# Mutating a nanobody against a four-helix bundle protein

The target was a four-helix bundle protein from Candidatus Falkowbacteria, possibly one domain of a larger chain. The site was a mostly helical surface with exposed aromatic side chains next to an acidic patch.

Target sequence: MREERQQVNKKFMEQKEEKGHEKMIVWKSIEELDEIVREIPRKIPNHKHKMIDQLESSNDSTAANFVEGYYSGSLGEYIKFLKYSRRSCAEVFVRGRRVFNYGYIDKELFDRFEDRCIKTGYLIDQTRKSLEEKQARER

Starting nanobody (VHH): EVQLVESGGGLVQAGGSLRLFCAASGFTVSDSTIAWLRQAPGKRREWVALISSRGRKYYADSVKDRFTISRDNAKNTVSLQMNSLKPEDTAIYFCARRLDDGGTLWGQGTQVTVSS

Predicted starting complex, target first:
């Protein structure tokens, strides 16, 4: 019914605004990860095209999936895209660790990268879990 | 006071190009995250592109490699270059500012119509 849909939309907007500060923290962490990741391809030999492409693609997907979920306007879609973003973030870590294992980046850069990967993944997971709890309450 | 105004929409043939503009007043785009979204009749609003406060550009899969978002700090505008347009790109296009207070500032929208 129109009234029931309006009440659901109101509750969604209220929760979104209540979590707005947390969403800024997640987005800032994604941006900080991106900044660190962009230092890495400069250290990889140019002929390692696949290594560079895979790292950059997974990093871009982490951000793009988060943004698509955030602007979706649907609780179910937001949860879905957060799962995609989290998977992409995990791939960023695997790809960056491979670059480190090949010896292309030093331990200082890898430690900064690893720390931000873990923090970003944690923040995405916490956001998803909060939304899943909201979804379960509305069933 | 604080406004976003979209322009540049119109009718274009499939395969053609169009450039949209988002003009900001009351704040500077150089330090802002600005998004383009679109809404076709009877459908939900969908995200299209975003340029972050740090200048990073992100695109929805459906428009990747066809659309380019850019920022002109001197004109205080963000633009969306749309190439290889398809009938599926027909929509009202909106720019949006991400607000730290939890609200999103929206423009009025500009119509893009892609005919086959």
């Amino acid at each position: 019914m129109r009234e029931e849909r309006q009440q659901v939309n109101k509750k969604f907007m209220e929760q979104k605004e209540e979590k707005g500060h947390e969403k800024m923290i997640v987005w800032k962490s994604i941006e900080e990860l991106d900044e660190i990741v962009r230092e890495i391809p400069r250290k990889i030999p140019n002929h390692k095209h696949k290594m560079i492409d895979q790292l950059e693609s997974s990093n871009d997907s982490t951000a793009a999936n988060f943004v698509e979920g955030y602007y979706s306007g649907s609780l179910g879609e937001y949860i879905k895209f957060l799962k995609y973003s989290r998977r992409s973030c995990a791939e960023v870590f695997v790809r960056g660790r491979r670059v480190f294992n090949y010896g292309y980046i030093d331990k200082e850069l890898f430690d900064r990268f690893e720390d931000r990967c873990i923090k970003t993944g944690y923040l995405i997971d916490q956001t998803r879990k909060s939304l899943e709890e909201k979804q379960a309450r509305e069933r | 006071e604080v406004q976003l105004v979209e322009s540049g929409g119109g009718l274009v043939q499939a395969g053609g190009s169009l450039r949209l503009f988002c003009a900001a007043s009351g704040f500077t785009v150089s330090d802002s995250t600005i998004a383009w979204l679109r809404q076709a009749p009877g459908k939900r609003r969908e995200w299209v592109a975003l340029i972050s406060s740090r200048g990073r550009k992100y695109y929805a899969d459906s428009v990747k490699d066809r659309f380019t978002i850019s920022r002109d700090n001197a004109k205080n505008t963000v633009s969306l270059q749309m190439n290889s347009l398809k009938p599926e790109d027909t929509a009202i296009y909106f720019c949006a500012r991400r607000l730290d207070d939890g609200g999103t500032l929206w423009g009025q929208g500009t119509q893009v119509t892609v005919s086959s």

Residues are numbered sequentially along each chain, not by an antibody scheme. All structures and binding outcomes here were predicted computationally, and none was measured in an assay.

At the start, the binder's A35, L37, W47, L50, Y58 and R98 covered a patch including the target's W27, V67, Y70 and Y71. In CDR2, R54 and R56 formed salt bridges with the target's E35 and D34, respectively.

## Candidate 1: A35Y and S52Y

The pair was predicted to bind much more weakly than the starting design. In CDR1, A35 had rested against target Y71, while S52 in CDR2 grazed target W27 and E31. No reliable binding pose emerged. Two added rings may have overcrowded the interface, but neither was tested alone.

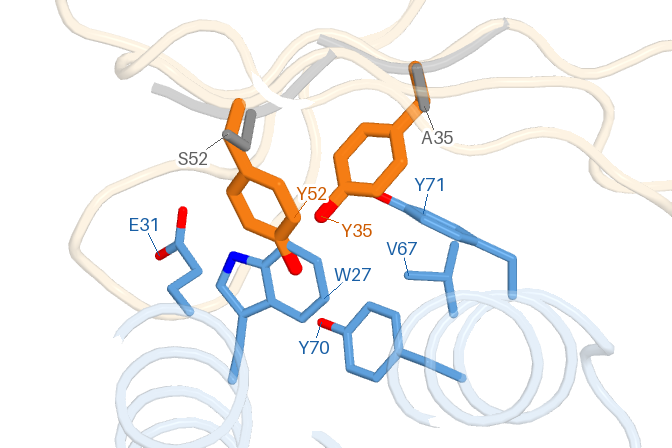
S52Y and A35Y overlaid on the earlier pose near target W27, E31 and Y71, with old side chains gray, new ones orange and target residues blue. Throughout, dashed lines are the polar contacts of just the one model drawn; the text follows the consensus of the predictions, so the two can differ.

## Candidate 2: Y58I and R98K

Predicted affinity was higher than at the start, and both mutations were kept. In CDR2, I58 still touched target W27 but traded A63 for A64. In CDR3, R98 had contacted target W27 and Y70 and hydrogen-bonded to the K23 backbone, whereas K98 lay against Y70 and Y71.

The binder shifted, and its R56 gained a salt bridge to target D60 and stopped pressing against the like-charged R38. That may have helped, though the credit cannot be divided between the mutations.

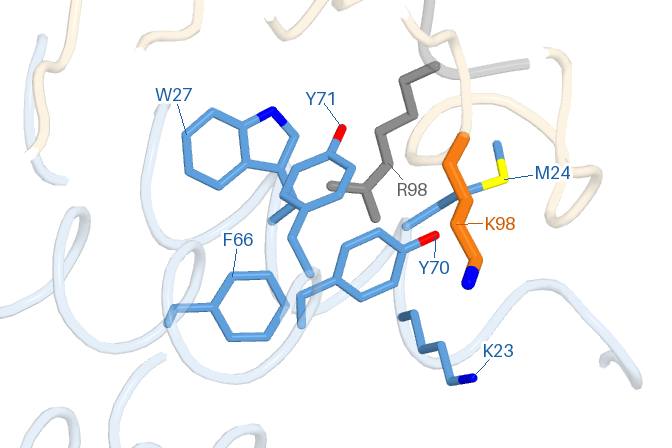
R98K beside target K23, W27, Y70 and Y71.

## Candidate 3: R54Y and I58W

This combination was predicted to be neutral and was not retained. Y54 replaced arginine's salt bridges to target E32 and E35 with hydrogen bonds to D34 and the E31 backbone. W58 touched target W27, D34 and A63. The pose moved and binder S52 lost its bond to target E31, so gains and losses may have cancelled.

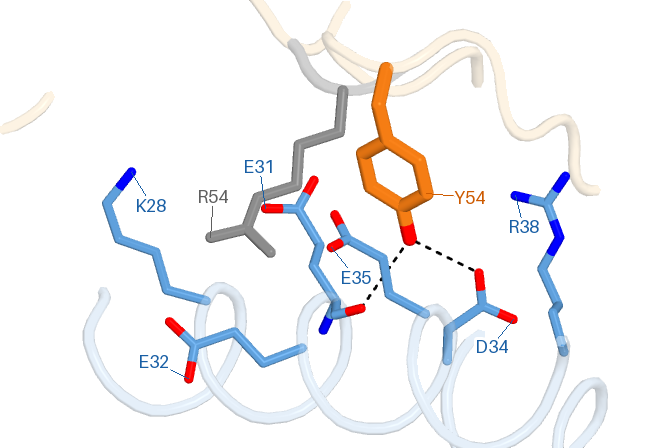
R54Y among target E31, E32, D34 and E35.

## Candidate 4: A35R and R54H

These mutations came out far behind the best design so far in the prediction, with no dependable pose. Arginine put a long, charged chain where alanine had met target Y71. Histidine, shorter and mostly uncharged, was unlikely to preserve the salt bridges to target E32 and E35. Either could have been responsible.

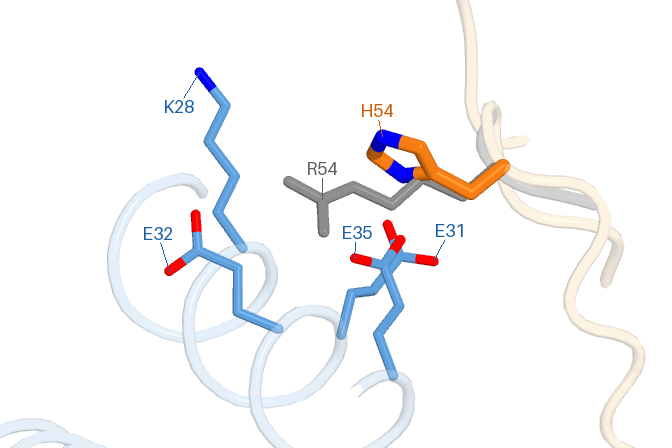
R54H overlaid on the earlier pose near target E31, E32 and E35.

## Candidate 5: K98M

K98M was predicted to bind more tightly and joined the best design so far. Lysine had touched target Y70 and Y71, and methionine added M24 and W27. A flexible, uncharged chain probably suited this hydrophobic cluster because it could fill the space without burying a charge. As the pose adjusted, the backbones of binder G102 and G103 gained hydrogen bonds to target Y70, although L99 lost some packing.

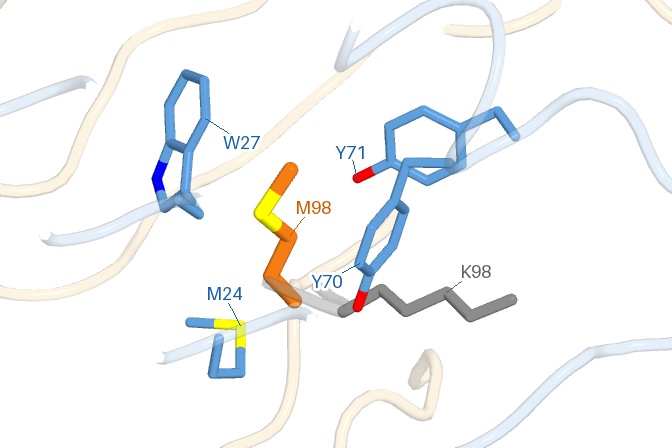
K98M with target M24, W27, Y70 and Y71, the old binder overlaid on the new pose.

## Candidate 6: A35G and S52N

Predicted affinity was lower with this pair. N52 preserved serine's hydrogen bond to target E31, but G35 lost alanine's contact with target Y71, and binder R54 no longer packed against E31. Removing the alanine methyl group may have left a gap, although its effect was not isolated.

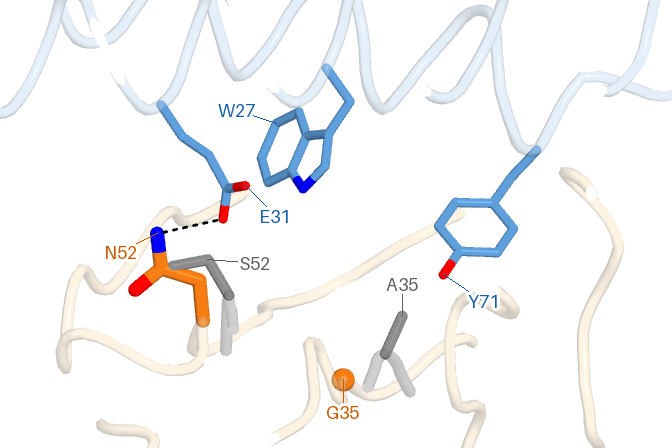
S52N and A35G near target W27, E31 and Y71.

## Candidate 7: M98Y and D101W

The prediction put this candidate far behind. Y98 bonded to the target's K23 backbone but lost Y71, and W101 gave up aspartate's backbone bond to target G20. The bonds from binder G102 and G103 to target Y70 also disappeared, suggesting that the bulkier residues disturbed CDR3.

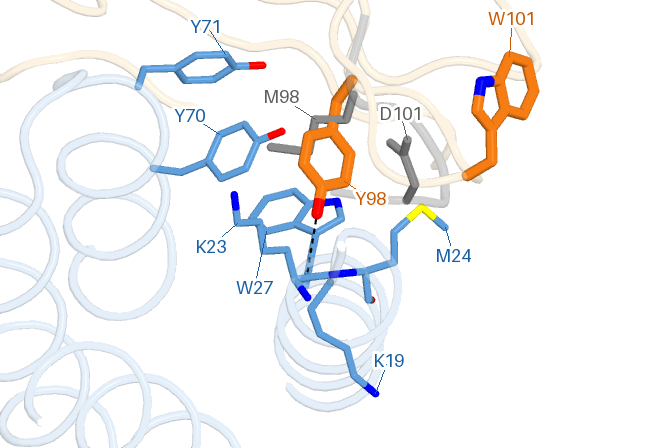
M98Y and D101W with target K19, K23, M24, W27, Y70 and Y71.

## Candidate 8: L50Y and D100R

Together these were predicted to be strongly deleterious. L50 in CDR2 had nestled against target W27 and V67, while D100 in CDR3 only brushed target H21 and M24. No convincing pose was found. Tyrosine may have been too large for leucine's place, but the charge reversal could also have contributed.

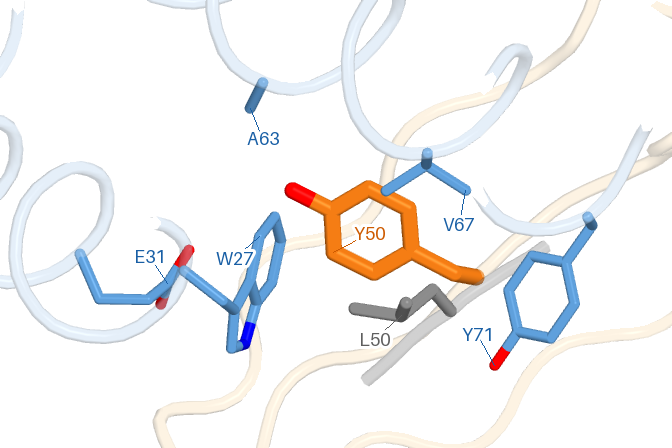
L50Y near target W27, V67 and Y71.

## Candidate 9: S53R and G102W

Much weaker binding was predicted here. S53 had hydrogen-bonded to target E31, which R53 scarcely reached despite its complementary charge. W102 lost glycine's backbone bonds to target K23 and Y70, and the pose shifted. Both small residues had apparently offered a close approach that the larger ones could not reproduce.

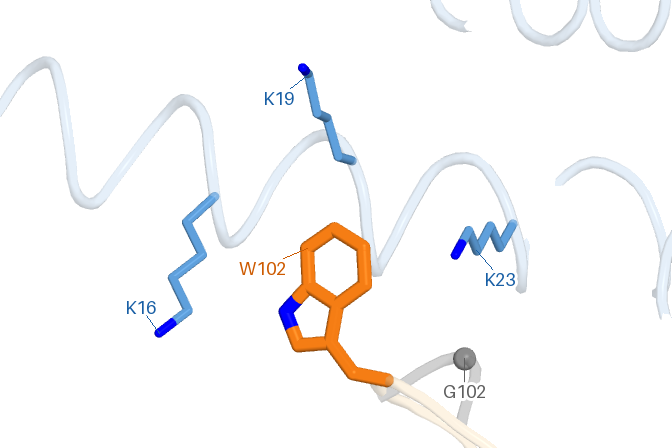
G102W near target K16, K19 and K23, the old binder overlaid on the new pose.

## Candidate 10: D31T and K57T

This pair came out ahead in the prediction and was carried forward. Neither position, in CDR1 and CDR2 respectively, made steady contact with the target before or after. The only contact change was that binder W47 stopped packing against target Y71, so the contacts do not explain the gain.

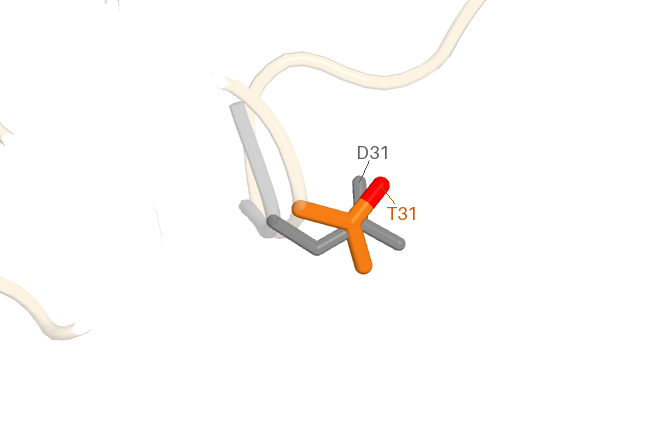
D31T, with no target residue close enough to be drawn.

## Candidate 11: T33A and G103K

Predicted affinity fell sharply against the new best design so far. A33 in CDR1 still touched target W27, and K103 kept the backbone bond to target Y70. The visible loss was in the framework, where binder Q39 lost its packing on target V8 and F12 and its hydrogen bond to Q15. How the mutations caused that was unclear.

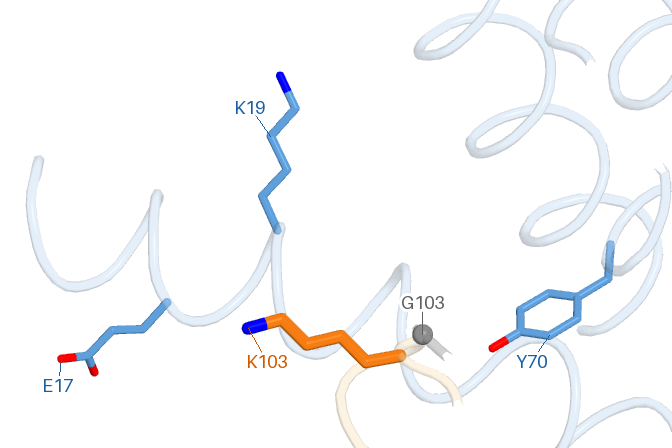
G103K near target E17, K19 and Y70.

## Candidate 12: I58L

On its own, I58L was predicted to bind much more weakly. Isoleucine had packed against target W27 and A64, whereas leucine reached only A63. The two are the same size but branch at different carbons, so shape probably mattered. Binder T33 and S53 gained hydrogen bonds, but the Q39 contacts were lost again.

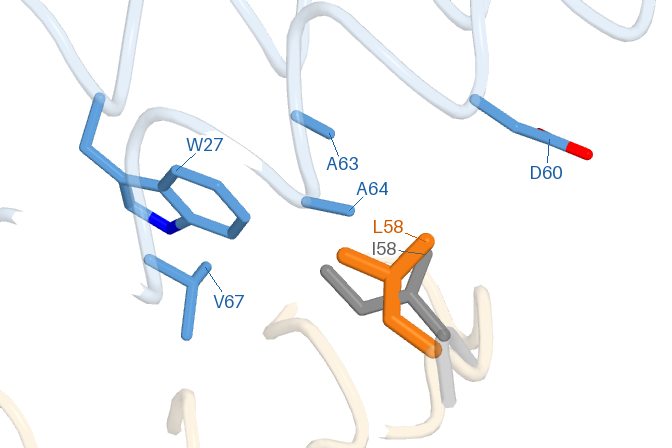
I58L with target W27, A63 and A64.

## Candidate 13: L99F and G102Q

The two CDR3 mutations were predicted to be highly deleterious. F99 packed against target K23 and Y70, where leucine had only skimmed M24 and Y70. However, Q102 lost glycine's backbone bonds to K23 and Y70, the pose moved, and binder Q39 disengaged. Extra packing seemingly could not offset those losses.

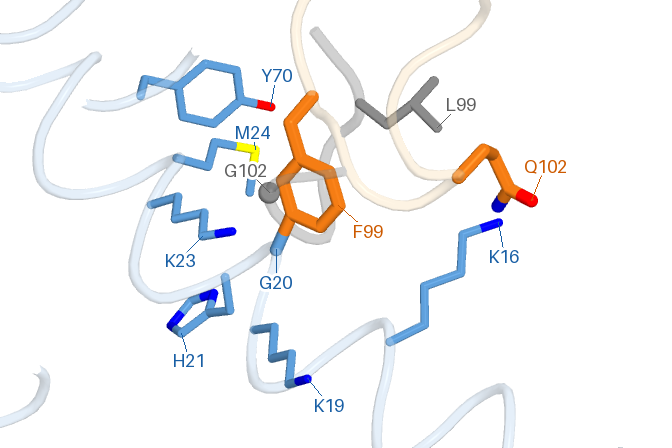
L99F and G102Q near target K23, M24 and Y70.

## Candidate 14: T104V

This single CDR3 mutation left predicted affinity far lower. Threonine had hydrogen-bonded to target E17 through both side chain and backbone. Valine, similar in shape but lacking the hydroxyl, lay against target Y70 and Y71 instead. The polar anchor was probably worth more than that packing, though binder Q39 also lost its contacts.

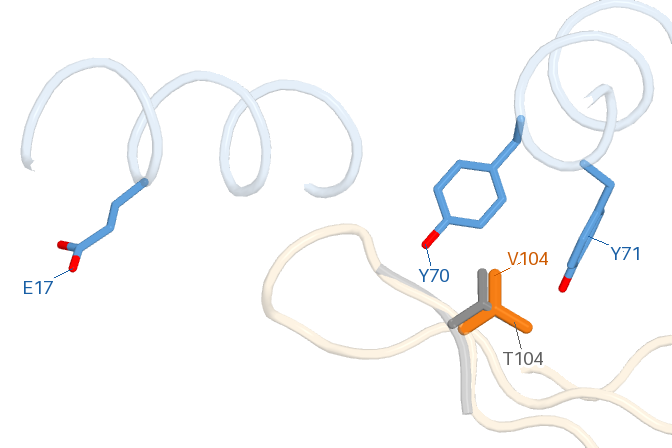
T104V with target E17, Y70 and Y71.

## Candidate 15: T33S and R56K

The candidate was predicted to bind more weakly. S33 exchanged packing on target W27 for hydrogen bonds to W27 and E31. K56 kept salt bridges to target D34 and D60 but lost the one to E31 and the bond to the N59 backbone. Arginine's broad guanidinium group may bridge more partners, although T33S and the loss of binder Q39's contacts cloud the comparison.

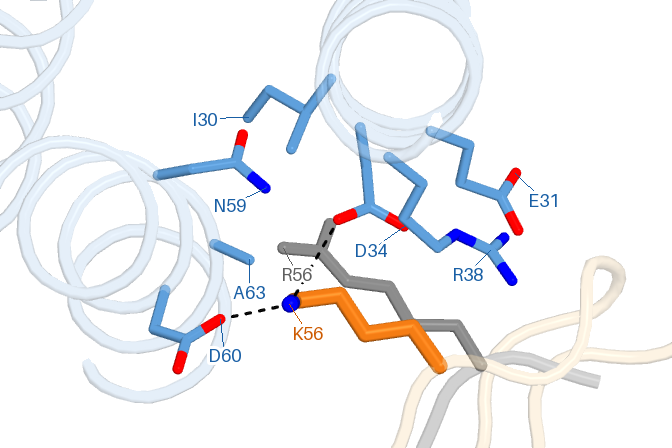
R56K with target E31, D34, N59 and D60.

## Candidate 16: I58L and L99I

These finished far behind in the prediction. L58 again traded target W27 and A64 for A63, and binder Q39 again lost its contacts. I99, like leucine, hardly touched target M24 and Y70. The earlier result for I58L alone could account for the drop.

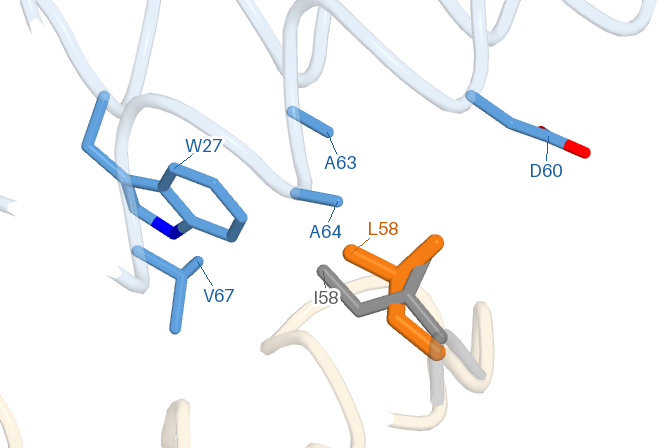
I58L beside target W27, A63 and A64.

## Candidate 17: L50M and G102W

Predicted affinity was much lower. M50 preserved leucine's contacts with target W27 and V67. In a shifted pose, W102 bonded to the target's Y70 backbone and packed against Y70, G73, S74, L75 and Y78. Yet glycine's bond to target K23 was gone, as were binder Q39's contacts. The added surface may have come at the expense of the original loop fit.

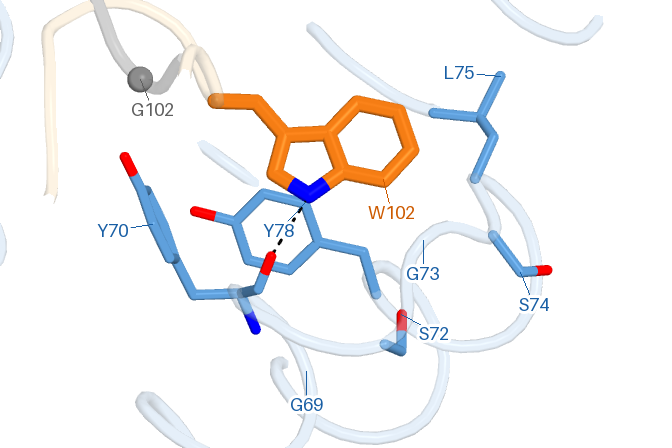
G102W with target Y70, G73, S74, L75 and Y78, the old binder overlaid on the new pose.

## Candidate 18: L99F

L99F alone was predicted to be strongly deleterious. Leucine's light contact with target M24 and Y70 gave way to a backbone bond to Y70, with no steady packing by the new ring. Binder Q39 lost its contacts once more, a change shared by so many different mutations that it says little about this one.

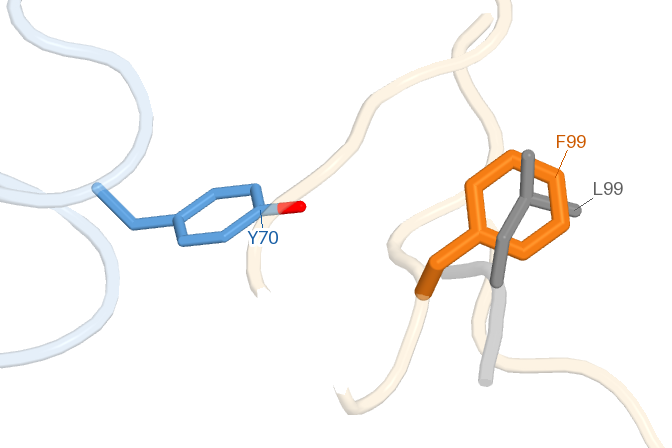
L99F beside target Y70.

## What the predictions favor

The best design overall was candidate 10, carrying D31T, K57T, Y58I and R98M. It had a confidently modelled interface and was predicted to bind much more tightly than the start.

Final sequence: EVQLVESGGGLVQAGGSLRLFCAASGFTVSTSTIAWLRQAPGKRREWVALISSRGRTIYADSVKDRFTISRDNAKNTVSLQMNSLKPEDTAIYFCARMLDDGGTLWGQGTQVTVSS

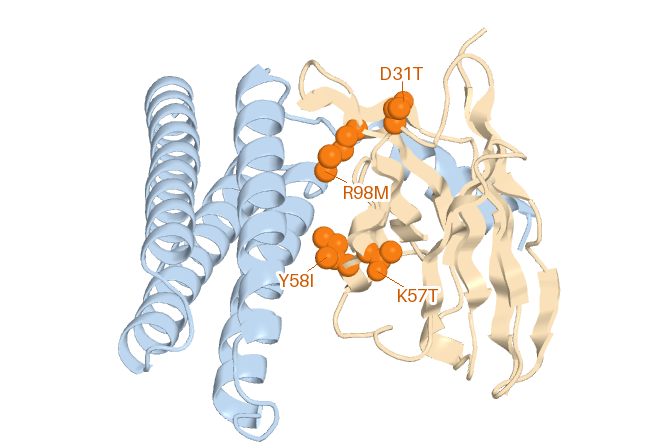
The final complex, with the target pale blue, the binder pale orange and side chains that differ from the start as orange spheres.

The predictions favor closely fitting nonpolar side chains against the target's M24, W27, V67, Y70 and Y71. Methionine at binder position 98 had the clearest support, followed by isoleucine over leucine at 58. A35 and L50 completed this core, though they were only mutated in pairs.

Around it, they favor polar partners: binder S52, R54 and R56 for the acidic patch of target E31, E32, D34, E35 and D60, and a hydroxyl at 104 for target E17. Position 54 may also accept tyrosine. Glycines at 102 and 103 let the CDR3 backbone bond to target Y70. The framework contributed too, with L37, Q39, R45, F94 and W106 gathered around target F12.

The predictions argue against bulky replacements at binder positions 35, 99 and 102, and against trading established hydrogen bonds for extra hydrophobic contact in CDR3.